Changes to a minibinder against a Salmonella cupin protein

A tryptophan near the end of the target chain sits where a hydrophobic sheet surface meets a charged rim. The target is a cupin domain-containing protein from Salmonella enterica, and its partner is a 65-residue minibinder. All structures and outcomes here are computed, and none has been checked by experiment.

Target sequence: MLISMNNCQRVQDVILNFNSKFNDVEKVNISFFTVPKLKSTPIDKHKVKELWVVLKGKGKVTKDNKEYFLNVNDIFFIESEKEHFIVNTGKKSLSILSIWWEL

Starting binder: SRIIYRLEFDEELGSDEELVAALSASLQEVLREEGAENDGEMPVVVERAARIIVRERREERRARQ

Computed backbone of the complex, before any changes:
Amino acid sequence: MLISMNNCQRVQDVILNFNSKFNDVEKVNISFFTVPKLKSTPIDKHKVKELWVVLKGKGKVTKDNKEYFLNVNDIFFIESEKEHFIVNTGKKSLSILSIWWEL
Amino acid sequence: SRIIYRLEFDEELGSDEELVAALSASLQEVLREEGAENDGEMPVVVERAARIIVRERREERRARQ
Repeated sequence: MLISMNNCQRVQDVILNFNSKFNDVEKVNISFFTVPKLKSTPIDKHKVKELWVVLKGKGKVTKDNKEYFLNVNDIFFIESEKEHFIVNTGKKSLSILSIWWEL
Repeated sequence: SRIIYRLEFDEELGSDEELVAALSASLQEVLREEGAENDGEMPVVVERAARIIVRERREERRARQ
């Protein structure tokens, strides 16, 4: 399976071509976000499941009132409908690869 | 506006290991396109992420029955 970026519409339409014989084509969404020094994400809650991979920096994630400390290369899983946000606790920008999908 | 990469799979076409490999490769390509590679460990970290995703999606499919 190969992703070609040459024909992507950068906003929302990076689609990997593969054989779609069925109505149940599985979709995984990938994006990046950064959290500047001294900032946090808004509190969020959603049906989609989400996985964070810390690429740079470090942060403190709160998920359903529990705190977790994340460093570079950590992977954090956010289950469906879990309230969450992350605070940048480092001196550099916090960069996160976000992968999310519908149930 | 932000960039969202959307991958579409046919999970019936592959074993779990094939899906993990394909998702890992796709994630690495997205990181390369964004200039966001993390030296040394990123292929291993990305593979671990891919395994979690494949496992979760398998469990979701079972639960839908």

That tryptophan, target W101, lies against I53, E56, R57 and E60 of the binder's second helix. The binder's first helix covers target I30, F32, L55, L97 and I99, while its strand pairs with the target backbone at E26, V28 and I30. Every change is made to the binder, and each design is built from and compared with the running best.

Design 1. I3V+R64K is predicted to be harmless, with no clear gain. In the binder's opening loop, valine rests against target R10 as isoleucine does. At the end of the second helix, K64 trades arginine's salt bridge with target E26 for a hydrogen bond to the backbone of target L103. The starting binder remains the running best.

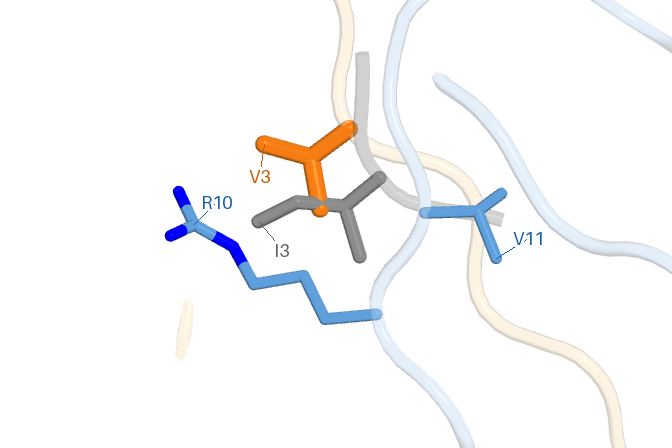
I3V beside target R10 and V11, with the old side chain gray, the new one orange and target residues blue. Only one of the repeated predictions is pictured each time, with dashes for its possible hydrogen bonds; the discussion ignores those that don't recur across predictions.

Design 2. F9Y+R57Q is predicted to bind much more weakly. On the strand, Y9 keeps the backbone bond to target E26 but leaves target V28. On the second helix, Q57 reaches the backbone of target K27, giving up the salt bridge with target E26 and contact with target V28. Lost hydrophobic cover and lost charge pairing could both contribute.

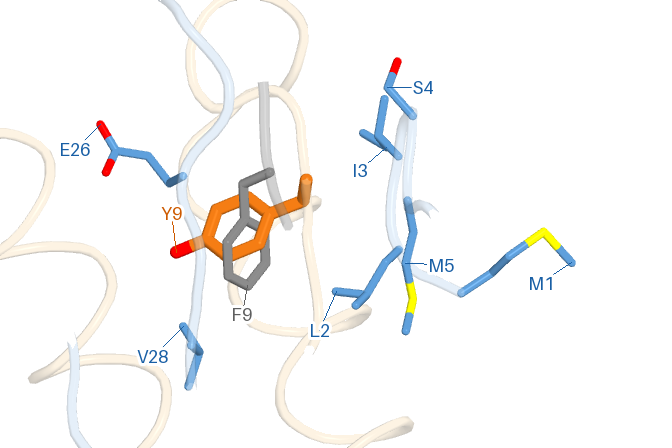
F9Y with target E26, V28 and the segment from M1 to M5.

Design 3. E8H+R48Y comes out far behind in the prediction. In the running best, strand residue E8 lies along target F18, V25 and K27, and R48 on the second helix only grazes target I75. The changed binder cannot be placed reliably, so there are no new contacts to explain the result.

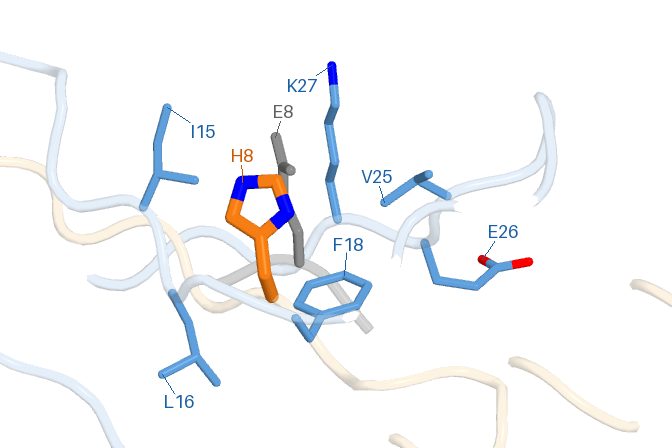
E8H laid onto the earlier design's pose, near target F18, V25 and K27.

Design 4. N38T+E56F is markedly inferior by the score. Loop residue N38 hydrogen-bonds to target N73 and the backbone of target L55, whereas threonine finds no lasting partner. The binder sits differently, with F56 against target F32, L55 and K56, away from the glutamate's partners, target K49, F77 and W101. The lost polar links may help set the binder's orientation.

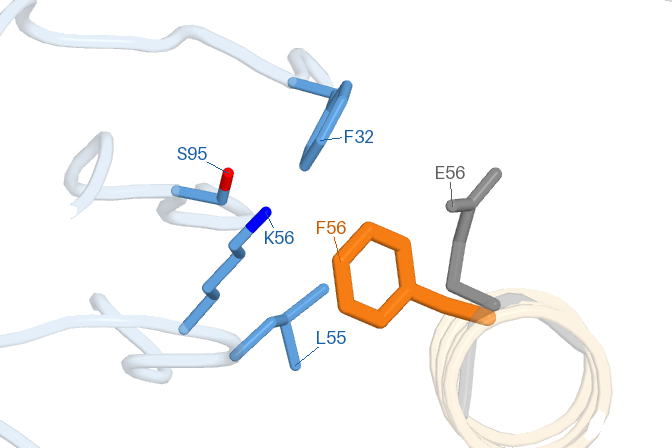
E56F near target F32, L55 and K56, with the old binder laid onto the new pose.

Design 5. E29Q+V45T comes out about level in the prediction. Position 29 on the first helix loses only a faint touch on target M5. On the second helix, threonine is close to valine in shape, stays against target N73 and I75, and adds a hydrogen bond to the former. The pair brings no evident benefit and is not kept.

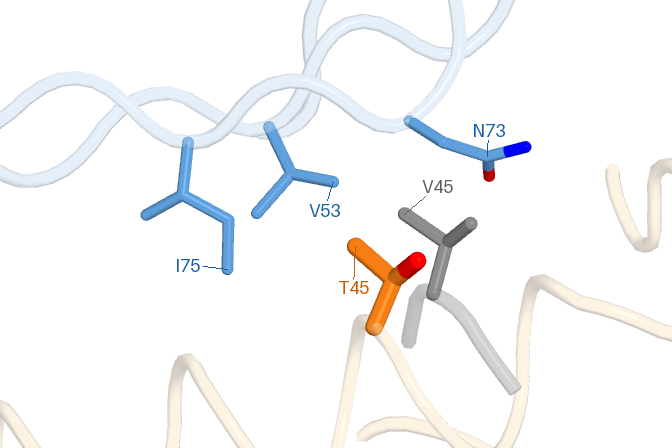
V45T among target V53, N73 and I75.

Design 6. With S26L+L31H, the binder is predicted to bind far worse. Both changes lie on the first helix. L26 reaches target C8 and I30, where serine merely brushes target I3. H31 keeps target L55 but loses leucine's contacts with target F32 and L97. A polar ring probably suits this hydrophobic patch poorly, although the added bulk at position 26 may also matter.

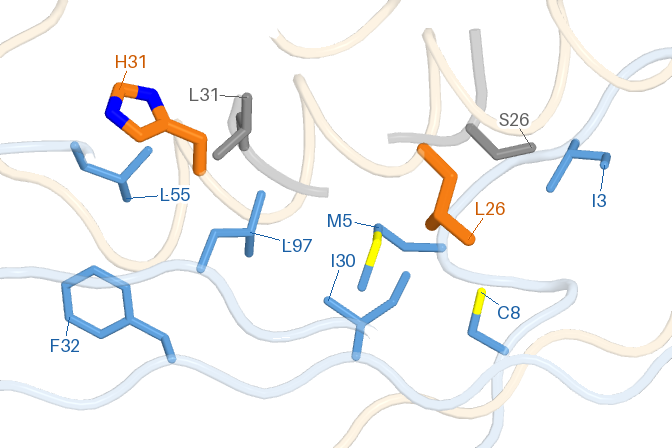
L31H and S26L with target C8, I30, F32, L55 and L97.

Design 7. E11K+D39N is predicted to bind more tightly. In the loop after the strand, E11 sits close to the like charge of target E26; K11 instead lies against target D24 and bonds to it backbone to backbone. Between the helices, N39 hydrogen-bonds to target N73, where aspartate has no stable contact. Relief of repulsion and the new bonds are plausible causes. Both changes carry forward into the new running best.

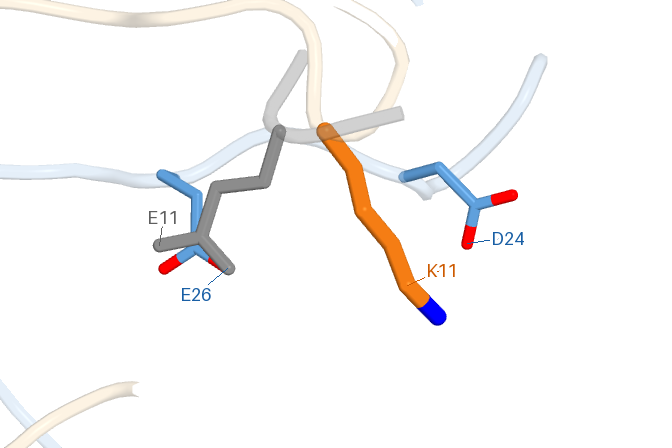
E11K beside target D24 and E26.

Design 8. K11L+V45A comes out ahead in the prediction. L11 gives up the backbone bond to target D24 and settles against target E26, with no charge to repel it. The smaller A45 keeps target N73 and lets go of target I75. Binder L7 now touches target V28, L31 regains target L97, and N38 recovers its bond to target N73, which suggests a better seat overall. This becomes the running best, carrying L11, N39 and A45.

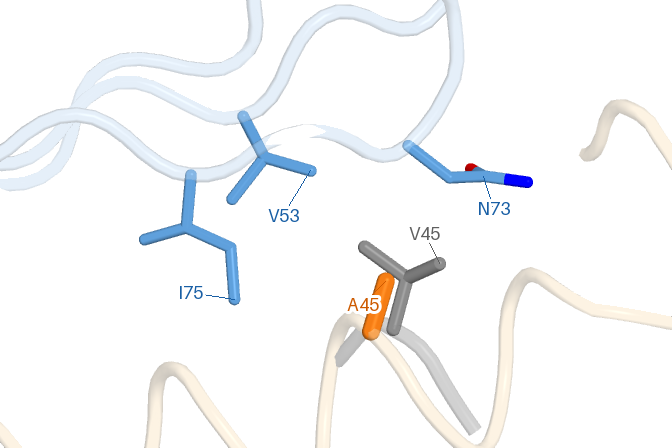
V45A with target V53, N73 and I75.

Design 9. R6F+I52Y is predicted to be harmful. On the strand, F6 removes a positive charge near target K27 and leans on target N29. On the second helix, Y52 keeps target L51 and adds target F77. The only loss elsewhere is binder E60's contact with target L103, so the contacts do not readily explain the decline.

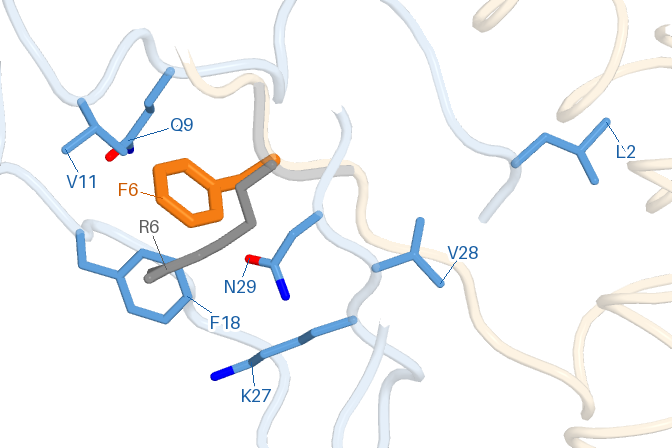
R6F near target K27, V28 and N29.

Design 10. Y5F+R61D falls far behind the running best in the prediction. F5 preserves the strand's backbone bond to target I30, while its ring moves from target M5 toward target C8 and R10. On the second helix, R61 forms salt bridges with target D24 and E26; aspartate loses them and puts a negative charge beside the latter. The charge reversal is the likelier cause, though it is not tested alone.

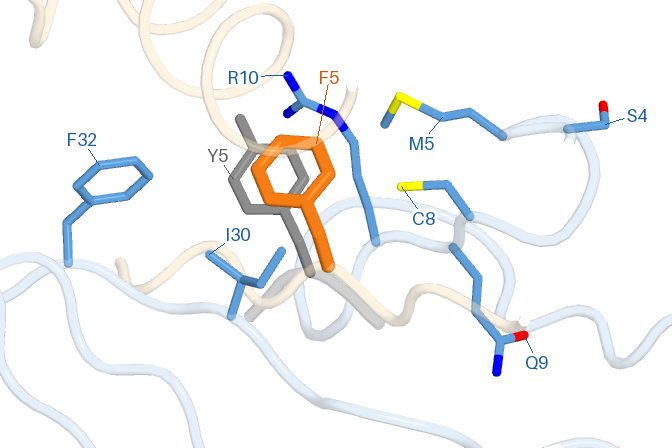
Y5F among target M5, C8, R10 and I30.

Design 11. L27W+E60Q is predicted to bind much worse. On the first helix, W27 meets the same target I30 and I99 as leucine, but binder V30 and L31 lose target F32, and L7 loses target V28, as if the large ring props the surfaces apart. Q60 only skims target K49 and L103, without glutamate's salt bridge to target K49 or hydrogen bond to target W101. Either change could be responsible.

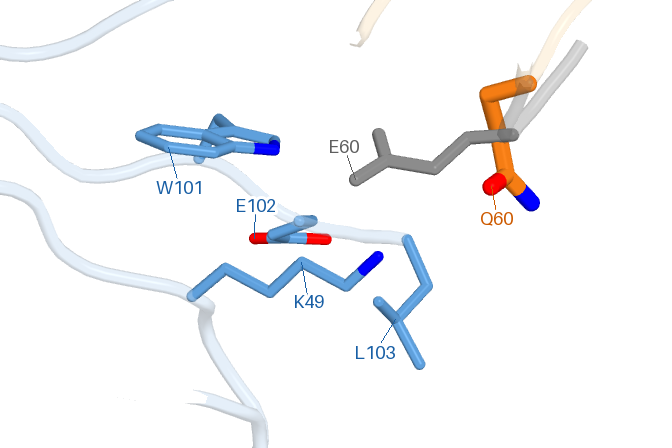
E60Q beside target K49, W101 and L103.

Design 12. By the score, R48K+R57Y is greatly inferior. Lysine at position 48 rests on target I75 just as arginine does. Y57 lies against target E26, V28 and W101 and bonds to the backbone of target K27, but lacks arginine's salt bridge with target E26 and its bond to the backbone of target E102. Aromatic contact seems a poor substitute for these polar links.

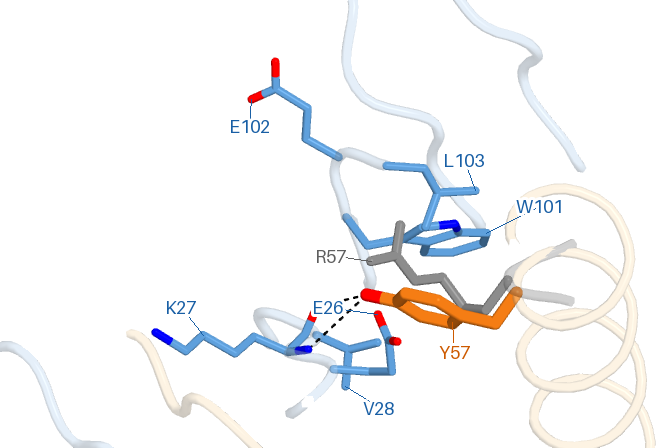
R57Y with target E26, K27, V28, W101 and E102.

Design 13. R6Y+R57N is predicted to bind far more weakly. Y6 replaces a like-charge approach to target K27 with a hydrogen bond, which looks favorable locally. The short, neutral N57 still touches target E26 but loses the salt bridge, along with target W101 and E102. The binder shifts, parting its L31 from target L97 and its N38 from target N73. Losing arginine's reach and charge is again a likely explanation.

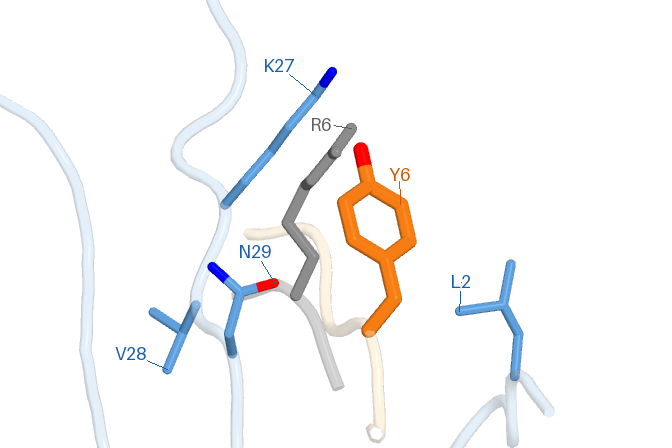
R6Y near target K27, V28 and N29.

Design 14. R48K+R64K is predicted to bind about as well as the running best. K48 stays on target I75, and K64 again exchanges the salt bridge with target E26 for a bond to the backbone of target L103. Neither is kept. Since R48K is tolerated here, R57Y probably accounts for the large drop in design 12.

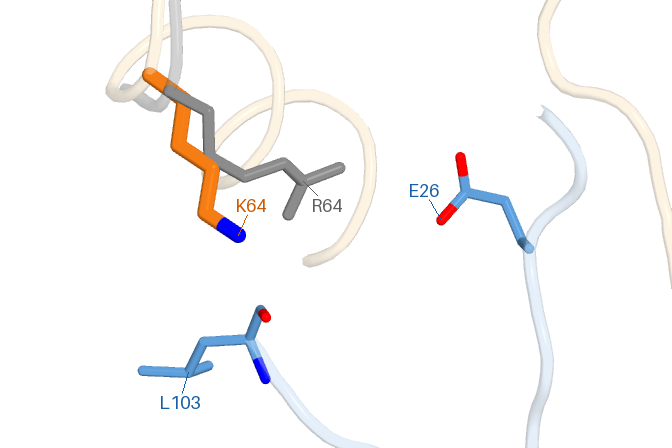
R64K with target E26 and L103.

Design 15. E8Y+I53M is predicted to be strongly harmful. Y8 keeps target V25 and K27 and adds contacts along target D13 to L16, including backbone bonds. On the second helix, M53 keeps target W101 but leaves target L51 and I99 for target V28. The binder shifts, and its L31 loses target L97. Gains along the strand may fail to repay a disturbed hydrophobic center, though the changes cannot be separated.

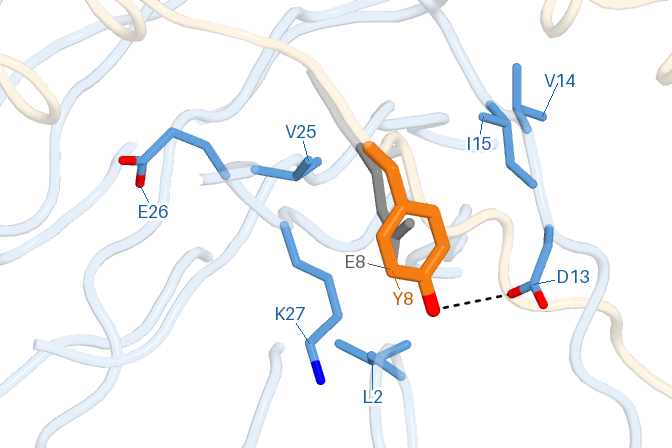
E8Y among target D13, V14, I15, V25 and K27.

Design 16. F9V+A36G ends up a long way behind in the prediction. V9 holds the backbone bond to target E26 but loses the ring's contacts with target E26 and V28. In the loop between the helices, G36 no longer rests on target F32. The binder shifts, and its N38 loses its bonds to target L55 and N73. Reduced hydrophobic contact and a more flexible loop are both reasonable explanations.

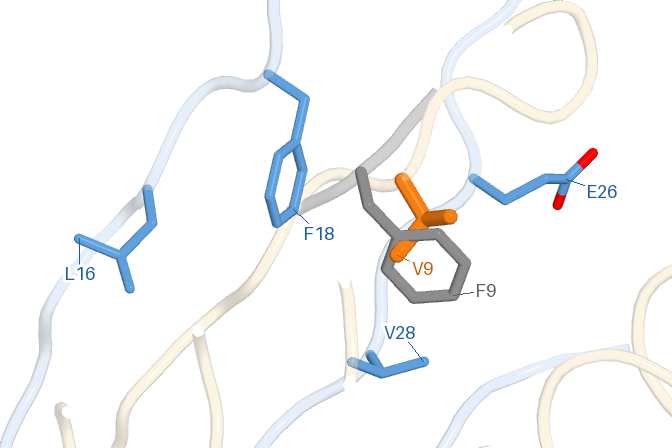
F9V near target L16, F18, E26 and V28.

Design 17. L7N+E8K is far inferior by the score. In the running best, L7 pairs with the backbone of target V28 and nestles against target V28 and I30, while E8 lies along target V25 and K27. The variant has no dependable placement. Asparagine on a hydrophobic surface and lysine beside target K27 could both be unfavorable, but this is inference from the old contacts alone.

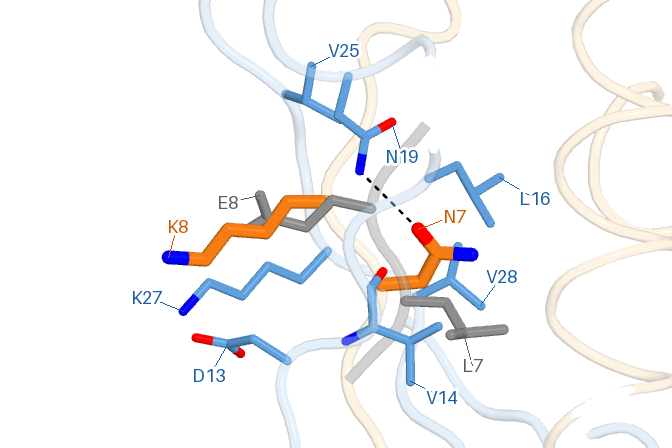
L7N and E8K with target V25, K27 and V28.

The best design overall is design 8, which differs from the start by E11L+D39N+V45A. It is predicted to bind better than the starting binder, and its interface is modelled with confidence.

Final binder: SRIIYRLEFDLELGSDEELVAALSASLQEVLREEGAENNGEMPVAVERAARIIVRERREERRARQ

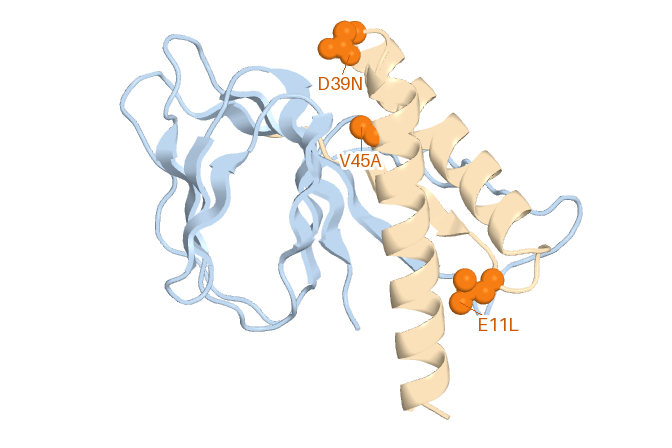
The final complex, with the target pale blue, the binder pale orange and the side chains of E11L, D39N and V45A as orange spheres.

The predictions favor a binder that pairs a strand with target E26, V28 and I30 and covers the neighboring hydrophobic sheet. Binder Y5, L7 and F9 supply the pairing, with hydrophobic side chains at 7 and 9 over target V28. Aliphatic binder L27, V30, L31, I52 and I53 cover the surface from target I30 and F32 to target L51 and W101. Designs that put bulkier or more polar residues into this layer, or shrink F9, fall behind, as do all that replace binder E8, although each carries a second change.

Around that center, the predictions favor matched charges: binder E56 and E60 facing target K49, and binder R57 and R61 facing the acidic patch of target D24 and E26. Arginine at 57 has the strongest support, probably because it both pairs with target E26 and lies along target W101. Asparagines at binder 38 and 39 suit target N73, alanine suffices at 45, and lysine is tolerated at 48 and 64. The predictions argue against acidic side chains at binder 11 or 61, and against gaining peripheral contacts at the expense of the hydrophobic center or its flanking salt bridges.